Side-chain recognition between a minibinder and a bacterial enoyl-CoA hydratase/isomerase

A protein surface that mixes hydrocarbon with charge poses two chemical problems at once. Nonpolar side chains must be covered closely enough to exclude water, while charged groups must either stay hydrated or find partners. The site studied here, on a bacterial protein of the enoyl-CoA hydratase/isomerase family, was such a surface, built mostly from helices.

Target sequence: MVAAVEGFAVGIGTTMLLHCDLAFAGRGTRFRLPFVPLGLSPEGGSSYLLPQIAGLKRATELLMLGEMFGAEEAAEAGLINRVVEAETALDVALERAVRIADSPAESVTLTKMLLRRPHLDALLETIDVESDHFARRRRSDEAQEAFAAFMKKR

Starting minibinder, 63 residues: MIIVDGVPPTEEDIEIIRRLHRTYADEDDFPLGVVYIDEDGDPVLVYYDPENDEFVEEPFSFQ

Modelled complex:
């Protein structure tokens, strides 16, 4: 899976990148994980994967503060492979996907499995735990009030 | 966000996507699909259909 991102990647639009094999963002693309600001909790395996790729301090900053960040910061965090020229991320992603398609198929599939195998079971368990908490958070008075305040402020 | 692939989604990809969809089970529009390039070089959209618990393939056109 090769992701191309332009404009905005918010919530699942950012956490889905953790499951892509490669990812590219156009210059000026903005990202946000606004779970805590919305009175929610992390989703998409982000509480497991983000500390591993970015370190615990950066993951805490991104998830707990939930502030907007740029494509260069996303690359430093390991969410994307690199920043590309604005509006070219799809062309870059397609070029990479074609190169993968032209590669030895069994070797590609095996390599992808080997990269995931150390963490796959823990990741799947974490997504289930996150999903249960997220569902309860969405129904909470705190989350409903935080969402209303978030949409009206700023 | 557009996700493309040089191969069809793996069983692990599918399992992850299914679990991500369960987080948003009360949503009518879970926006995730994957476009892969088939053996003929044609783009194919793969997305999850929650009503039938299946992955659906359709022809895709880049704009």
């Amino acid at each position: 899976m090769v992701a191309a991102v332009e404009g905005f990647a918010v919530g699942i639009g950012t956490t889905m990148l953790l499951h892509c094999d490669l990812a590219f963002a156009g210059r000026g693309t903005r990202f946000r994980l606004p779970f805590v600001p919305l009175g929610l909790s992390p989703e998409g395996g982000s509480s497991y994967l983000l500390p591993q790729i970015a370190g615990l301090k950066r993951a805490t900053e991104l998830l707990m503060l939930g502030e907007m960040f740029g494509a260069e910061e996303a690359a430093e965090a390991g969410l994307i492979n690199r920043v590309v020229e604005a509006e070219t991320a799809l062309d870059v992603a397609l070029e990479r996907a074609v190169r993968i398609a032209d590669s030895p198929a069994e070797s590609v599939t095996l390599t992808k499995m080997l990269l995931r195998r150390p963490h796959l079971d823990a990741l799947l368990e974490t997504i289930d735990v996150e999903s249960d908490h997220f569902a309860r958070r969405r129904r909470s008075d705190e989350a409903q009030e935080a969402f209303a305040a978030f949409m009206k402020k700023r | 966000m557009i996700i493309v692939d040089g191969v069809p989604p793996t069983e692990e990809d599918i399992e992850i996507i299914r679990r991500l969809h369960r987080t948003y089970a009360d949503e009518d529009d879970f926006p995730l699909g994957v476009v892969y390039i088939d053996e003929d070089g044609d783009p194919v959209l793969v997305y999850y259909d929650p009503e039938n618990d299946e992955f659906v393939e359709e022809p895709f056109s880049f704009q």

All structures and outcomes described here were predicted by computer, and none was tested in the laboratory. Each step made one or more replacements in the parent sequence, meaning the best design up to that point.

Step 1. The replacement F30D exchanged an aromatic ring in a binder loop for a carboxylate. The starting design had no reliably modelled position on the target, so F30 had no assignable partners. The change was predicted to be harmless, but the binder remained unplaced and the parent sequence was kept.

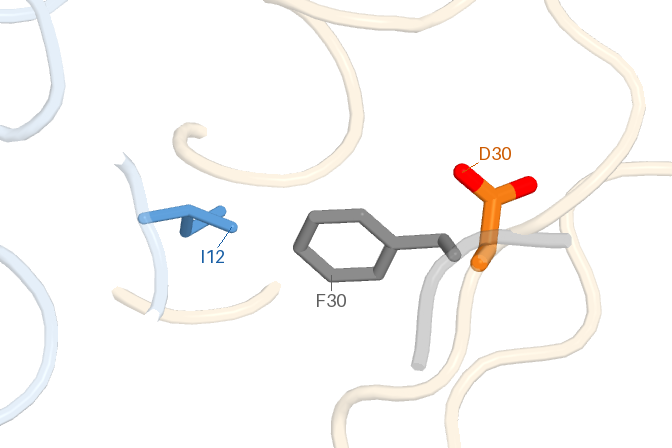
F30D near target I12, with the old side chain in gray, the new one in orange and the target in blue. In every panel, a dashed line is a polar contact in that particular model; the discussion ignores those that don't recur across predictions.

Step 2. E12R reversed a charge in the binder's first helix, and F62Y added a hydroxyl to a loop residue near the C-terminus. Neither original residue had known contacts. The pair was computed to be unfavorable and was dropped. With placement still uncertain, no structural reason could be given.

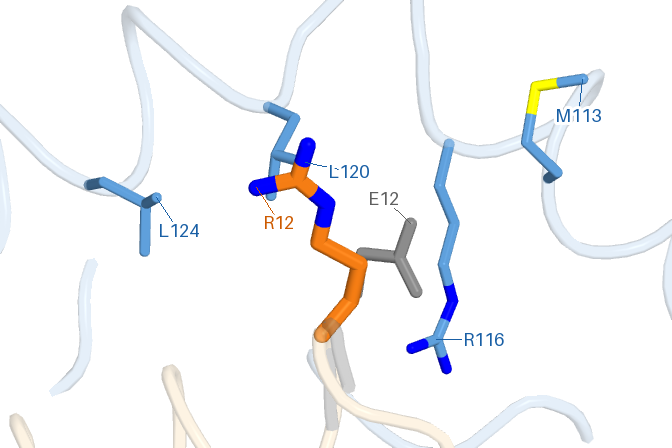
E12R with target M113, R116, L120 and L124.

Step 3. D5P in the first strand and D13N in the first helix each removed a negative charge whose partners were unknown. Together they were predicted to be harmful and were discarded. Proline generally suits strands poorly, but this variant also lacked a dependable pose, and neither replacement could be singled out.

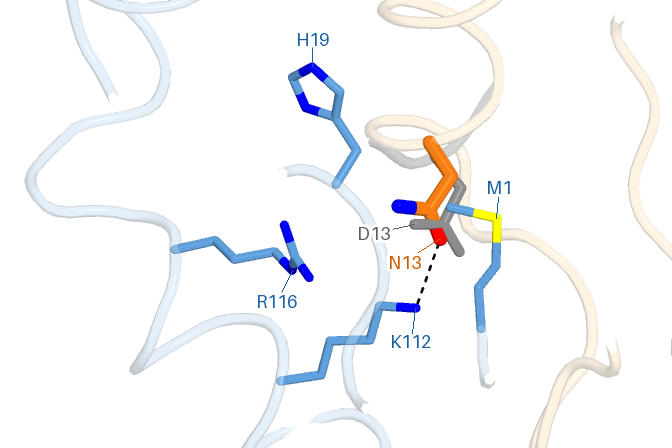
D13N with target M1, H19, K112 and R116.

Step 4. V7F enlarged a nonpolar residue, as yet without defined contacts, in the loop after the first strand. The modelled interface improved, and V7F entered the parent sequence. The binder now took a definite position, with F7 against target I100, A101, A105 and V108. Covering this nonpolar patch plausibly helped to settle it.

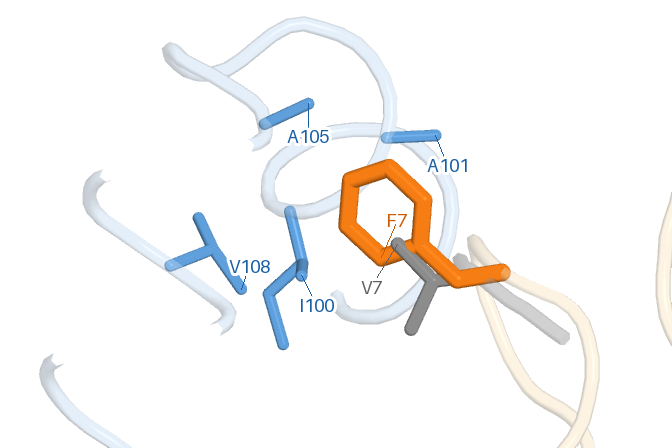
V7F with target I100, A101, A105 and V108.

Step 5. I14Q made a position in the first helix polar, and I37F put a ring on the second strand. Neither isoleucine had touched the target consistently. The pair was computed to be highly favorable, and both were carried forward. F37 lay against target L94, while Q14 made no lasting contact. Elsewhere, binder V4 reached target A97, and binder R19 hydrogen-bonded to the backbone of target L124. The binder may have seated better as a whole, although the credit could not be divided.

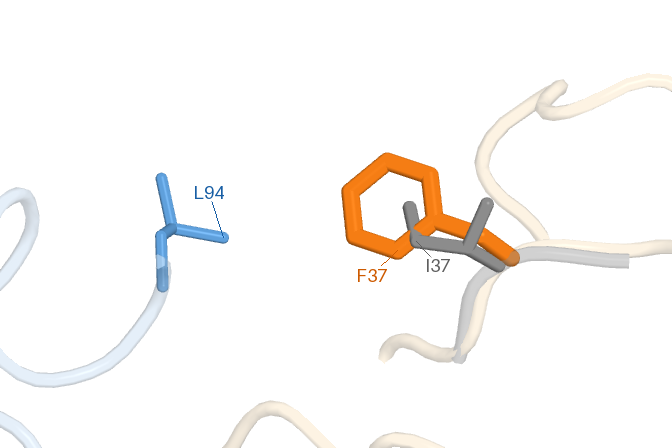
I37F with target L94.

Step 6. L20K introduced a charge in the first helix, where leucine had rested on target G44 and I127. The modelled interface deteriorated, and leucine stayed. The lysine touched target I12 and M16, hydrogen-bonded to T15 and formed a salt bridge with E43. However, binder E15 lost target L124, and binder R19 lost its backbone hydrogen bond and its packing against target D128. The new polar contacts probably did not repay these losses and the cost of partly dehydrating a charge.

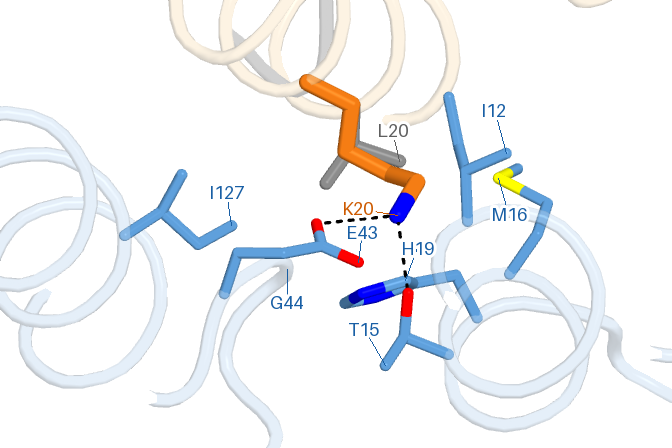
L20K with target I12, T15, M16, E43, G44 and I127.

Step 7. F37N substituted a small amide for the ring that covered target L94. The replacement was predicted to be harmless, and the parent sequence stood. N37 had no steady partner, and the contacts of binder F7 with target A101 and binder T10 with target K112 lapsed. Binder F62 took up L94, perhaps in compensation. The ring at position 37 thus seemed unnecessary for maintaining the gain of step 5.

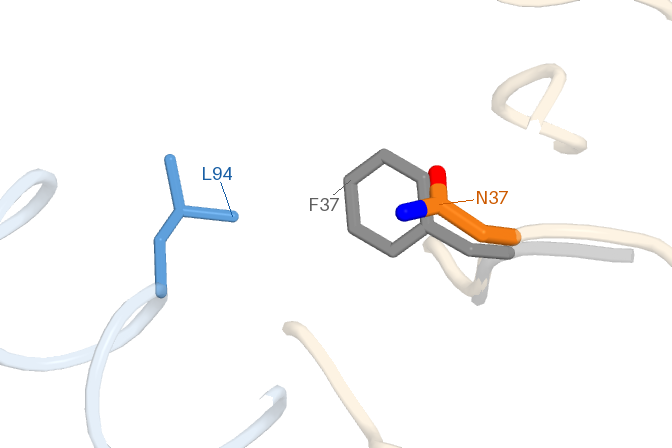
F37N with target L94.

Step 8. R19M removed a helix arginine that had packed against target L124 and D128, hydrogen-bonding to the backbone of the former and pairing with the charge of the latter. The modelled interface was about as good as before, and the replacement was not adopted. Methionine lay along target L124, I127 and D128, while binder T10 lost target K112. Nonpolar packing apparently could stand in for the polar bonds here.

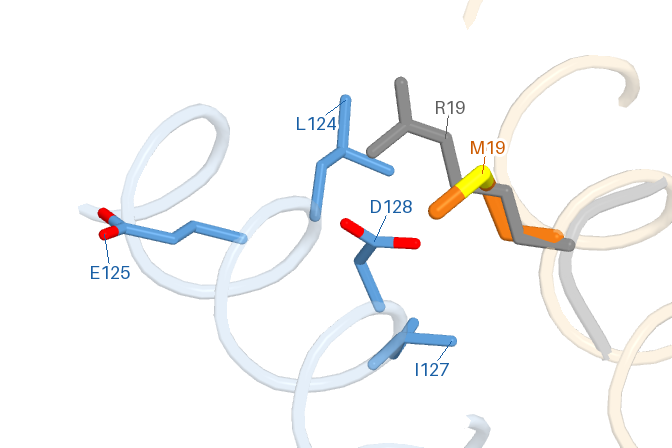
R19M with target L124, E125, I127 and D128.

Step 9. F7P removed the loop ring from the patch around target I100. D13N neutralized a helix aspartate that had touched target M1 and formed salt bridges with target K112 and R116. The combination was predicted to be very harmful and was rejected. P7 made no regular contact, and N13 kept M1 and a hydrogen bond to R116 but neither salt bridge. Binder D26 also parted from target R138. Lost charge pairing was a likely cause, though proline may also have distorted the loop.

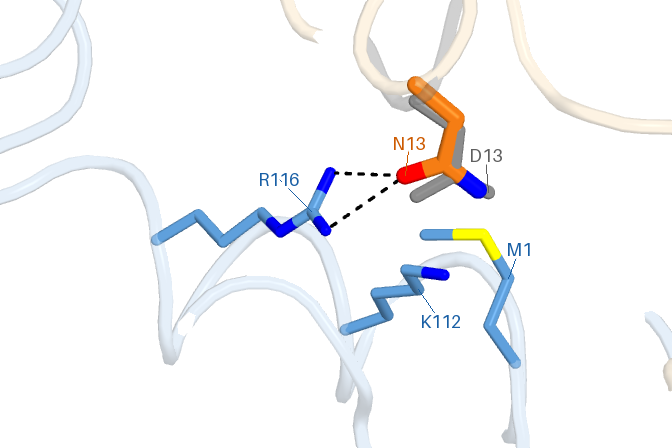
D13N with target M1, K112 and R116.

Step 10. F7A, made alone, left only a methyl group where the ring had met target I100, A101, A105 and V108. It was computed to be neutral, and the parent sequence kept F7. Alanine made no steady contact, binder V4 lost target A97, and binder D26 lost target R138. The ring that helped in step 4 had apparently become dispensable, which pointed to proline or D13N as the trouble in step 9.

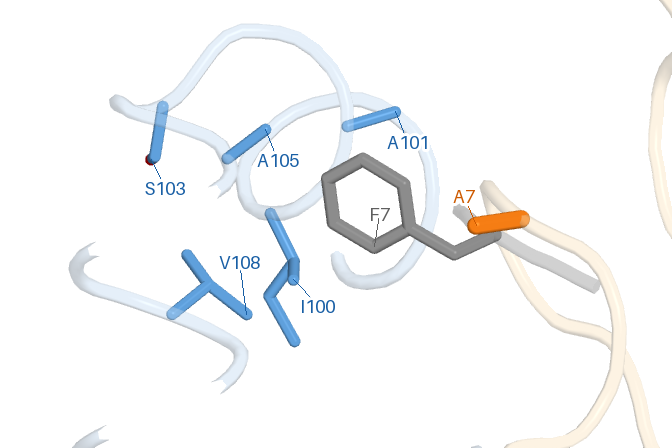
F7A with target I100, A101, S103, A105 and V108.

Step 11. D5N altered a strand residue that had hydrogen-bonded to the backbone of target M1. In the binder's loops, L32D replaced a leucine lying on target I12 and M16, and F62G removed a ring lying on target L90. The modelled interface deteriorated sharply, and none was retained. N5 still touched M1 but without the hydrogen bond, while D32 and G62 disengaged. Binder I3 also lost target A3 and M16. Stripping away nonpolar cover probably outweighed the new hydrogen bonds made by binder Y24 and E27, but the individual effects were not resolved.

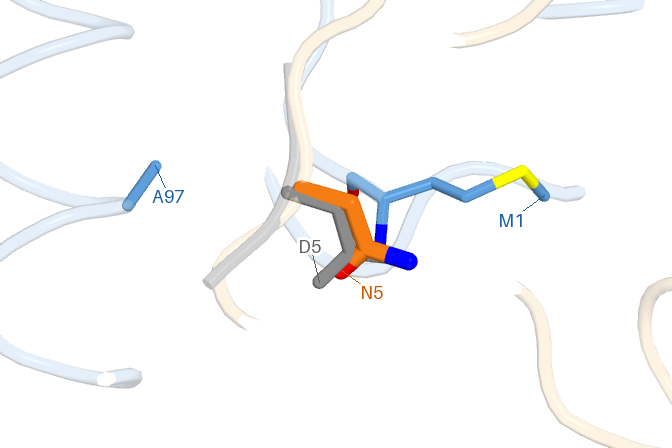
D5N with target M1 and A97.

Step 12. F7H changed the ring on the target's I100 patch, D13Y replaced the partner of target K112 and R116, and F30L shrank a loop residue that had touched target I12. The set was computed to be strongly unfavorable and was abandoned. H7 only grazed its patch, L30 had no stable contact, and Y13 packed against target M1 and M16 without salt bridges. Since alanine had been tolerated at position 7, the missing charge was again a suspect, although histidine or F30L could have contributed.

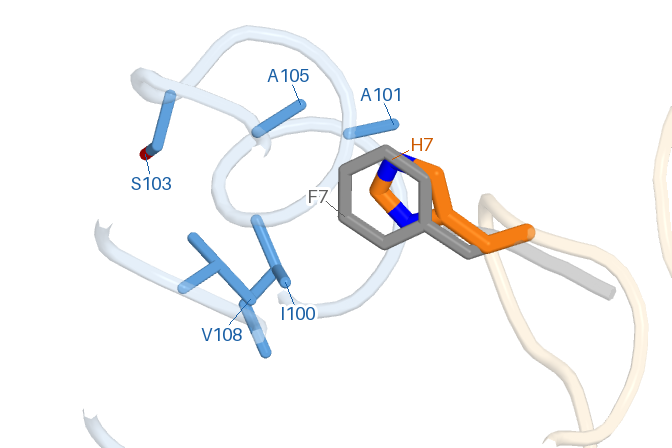
F7H with target I100, A101, S103, A105 and V108.

Step 13. G6P stiffened a loop at a glycine that had skimmed target A97 and A101. V56I enlarged a residue of the fourth strand that had no regular target contact. The pair was predicted to be harmless but no better, and was not kept. P6 packed against target A97, I100 and A101, while I56 remained unengaged. Binder V4 and F7 gave up those same target residues, so the proline seemed to redistribute packing more than add to it. Binder D5 also came near the like charge of target D21.

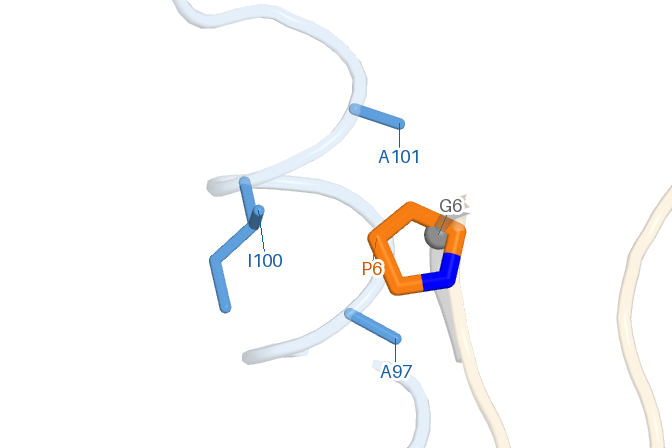
G6P with target A97, I100 and A101.

Step 14. F7A trimmed the ring on the target's I100 patch, and D13Q neutralized the aspartate facing target K112 and R116. Y24F took the hydroxyl from a helix tyrosine that had packed against target I12, E43 and F134 and hydrogen-bonded to E43. The result was computed to be very unfavorable and was rejected. The binder could no longer be placed with confidence. Because F7A alone had been neutral, the loss of the salt bridges, the hydroxyl or both was the likelier cause, perhaps aggravated by the absent ring.

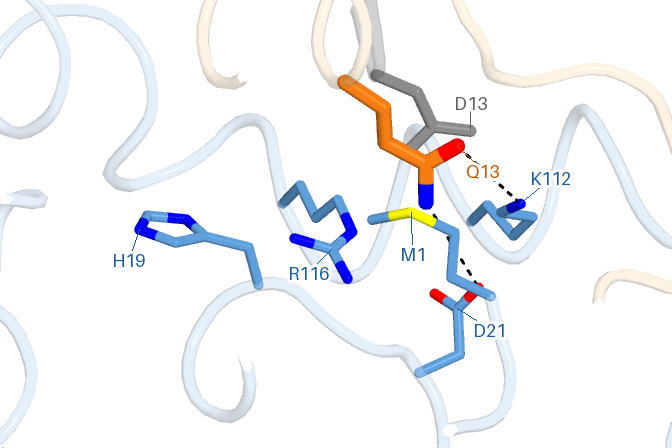
D13Q with target M1, H19, D21, K112 and R116.

Step 15. D5S replaced the strand aspartate bonded to the backbone of target M1, and G6P replaced the loop glycine beside target A97 and A101. P43Y changed a third-strand proline that had no steady target contact. The modelled interface improved, and all three joined the parent sequence. P6 again took over target A97, I100 and A101 from binder V4 and F7. S5 only brushed target M1 and A97, as Y43 did target L94. Binder F37 gained target A97 and V98, and binder I16 gained target L123. G6P had brought no gain in step 13, so its companions probably mattered. Serine may have avoided repulsion from target D21, or the third strand may have benefited from losing a proline.

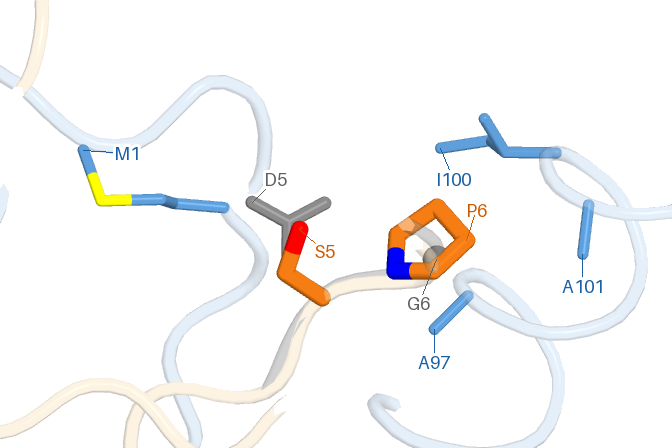
G6P and D5S with target M1, A97, I100 and A101.

Step 16. L20I shifted the branch point of the helix side chain on target G44 and I127. D28P in a loop and V56I in the fourth strand changed residues without lasting target contacts. The set was computed to be neutral, leaving the parent sequence unchanged. I20 kept both partners and added target I12, binder R19 hydrogen-bonded to the backbone of target L124, and P28 and I56 stayed unengaged. Set beside step 6, this suggested that position 20 accepted a new nonpolar shape more readily than a positive charge.

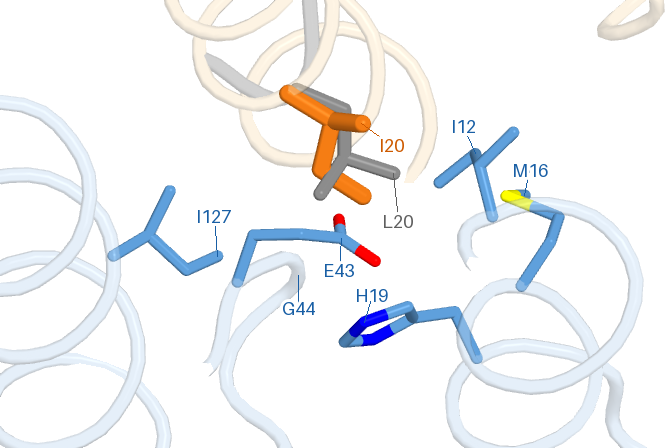
L20I with target I12, M16, E43, G44 and I127.

Step 17. E12D shortened an acidic helix residue that had leaned on target L120. The replacement was predicted to be harmless, without enough benefit to be adopted. Aspartate kept the same contact, so the extra methylene of glutamate appeared to matter little.

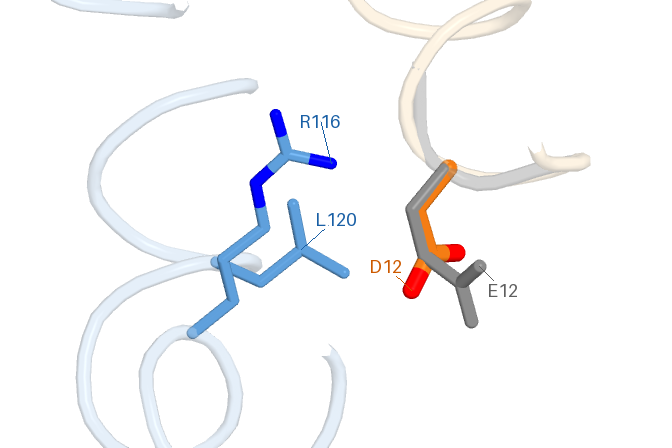
E12D with target R116 and L120.

The best design overall was that of step 15, carrying D5S, G6P, V7F, I14Q, I37F and P43Y. Its interface was confidently modelled and was computed to be far more favorable than that of the starting design.

Final sequence: MIIVSPFPPTEEDQEIIRRLHRTYADEDDFPLGVVYFDEDGDYVLVYYDPENDEFVEEPFSFQ

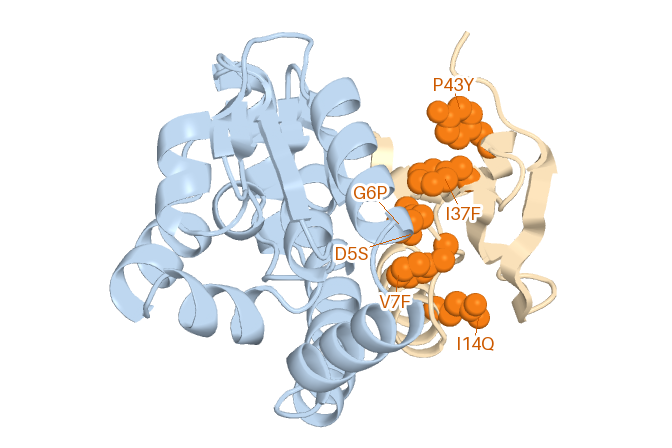
The whole final complex, with the target in pale blue, the binder in pale orange and the side chains that differ from the start as orange spheres.

The predictions favored a binder that paired a strand with the target and surrounded it with nonpolar side chains. Binder I2 and V4 made backbone hydrogen bonds with target A4 and V2, respectively. Binder I3, F30 and L32 covered the region of target I12 and M16, while binder P6, F37 and F62 shared the target's helical face from L90 to A101. The rings at binder positions 7 and 37 could each be spared once the pose was established.

Along the binder's first helix, the favored pattern was aliphatic residues at 16 and 20, a tyrosine at 24 bonded to target E43, and a carboxylate at 13 facing target K112 and R116. Every variant that lost D13 fared worse, although neither it nor Y24 was ever replaced alone. Binder R22 and E27 supplied opposite charges for target D128 and R138, whereas position 19 accepted arginine or methionine and position 12 either acid. The predictions argued against lysine at 20, and against combinations that neutralized position 13 or stripped the nonpolar side chains from 32 and 62.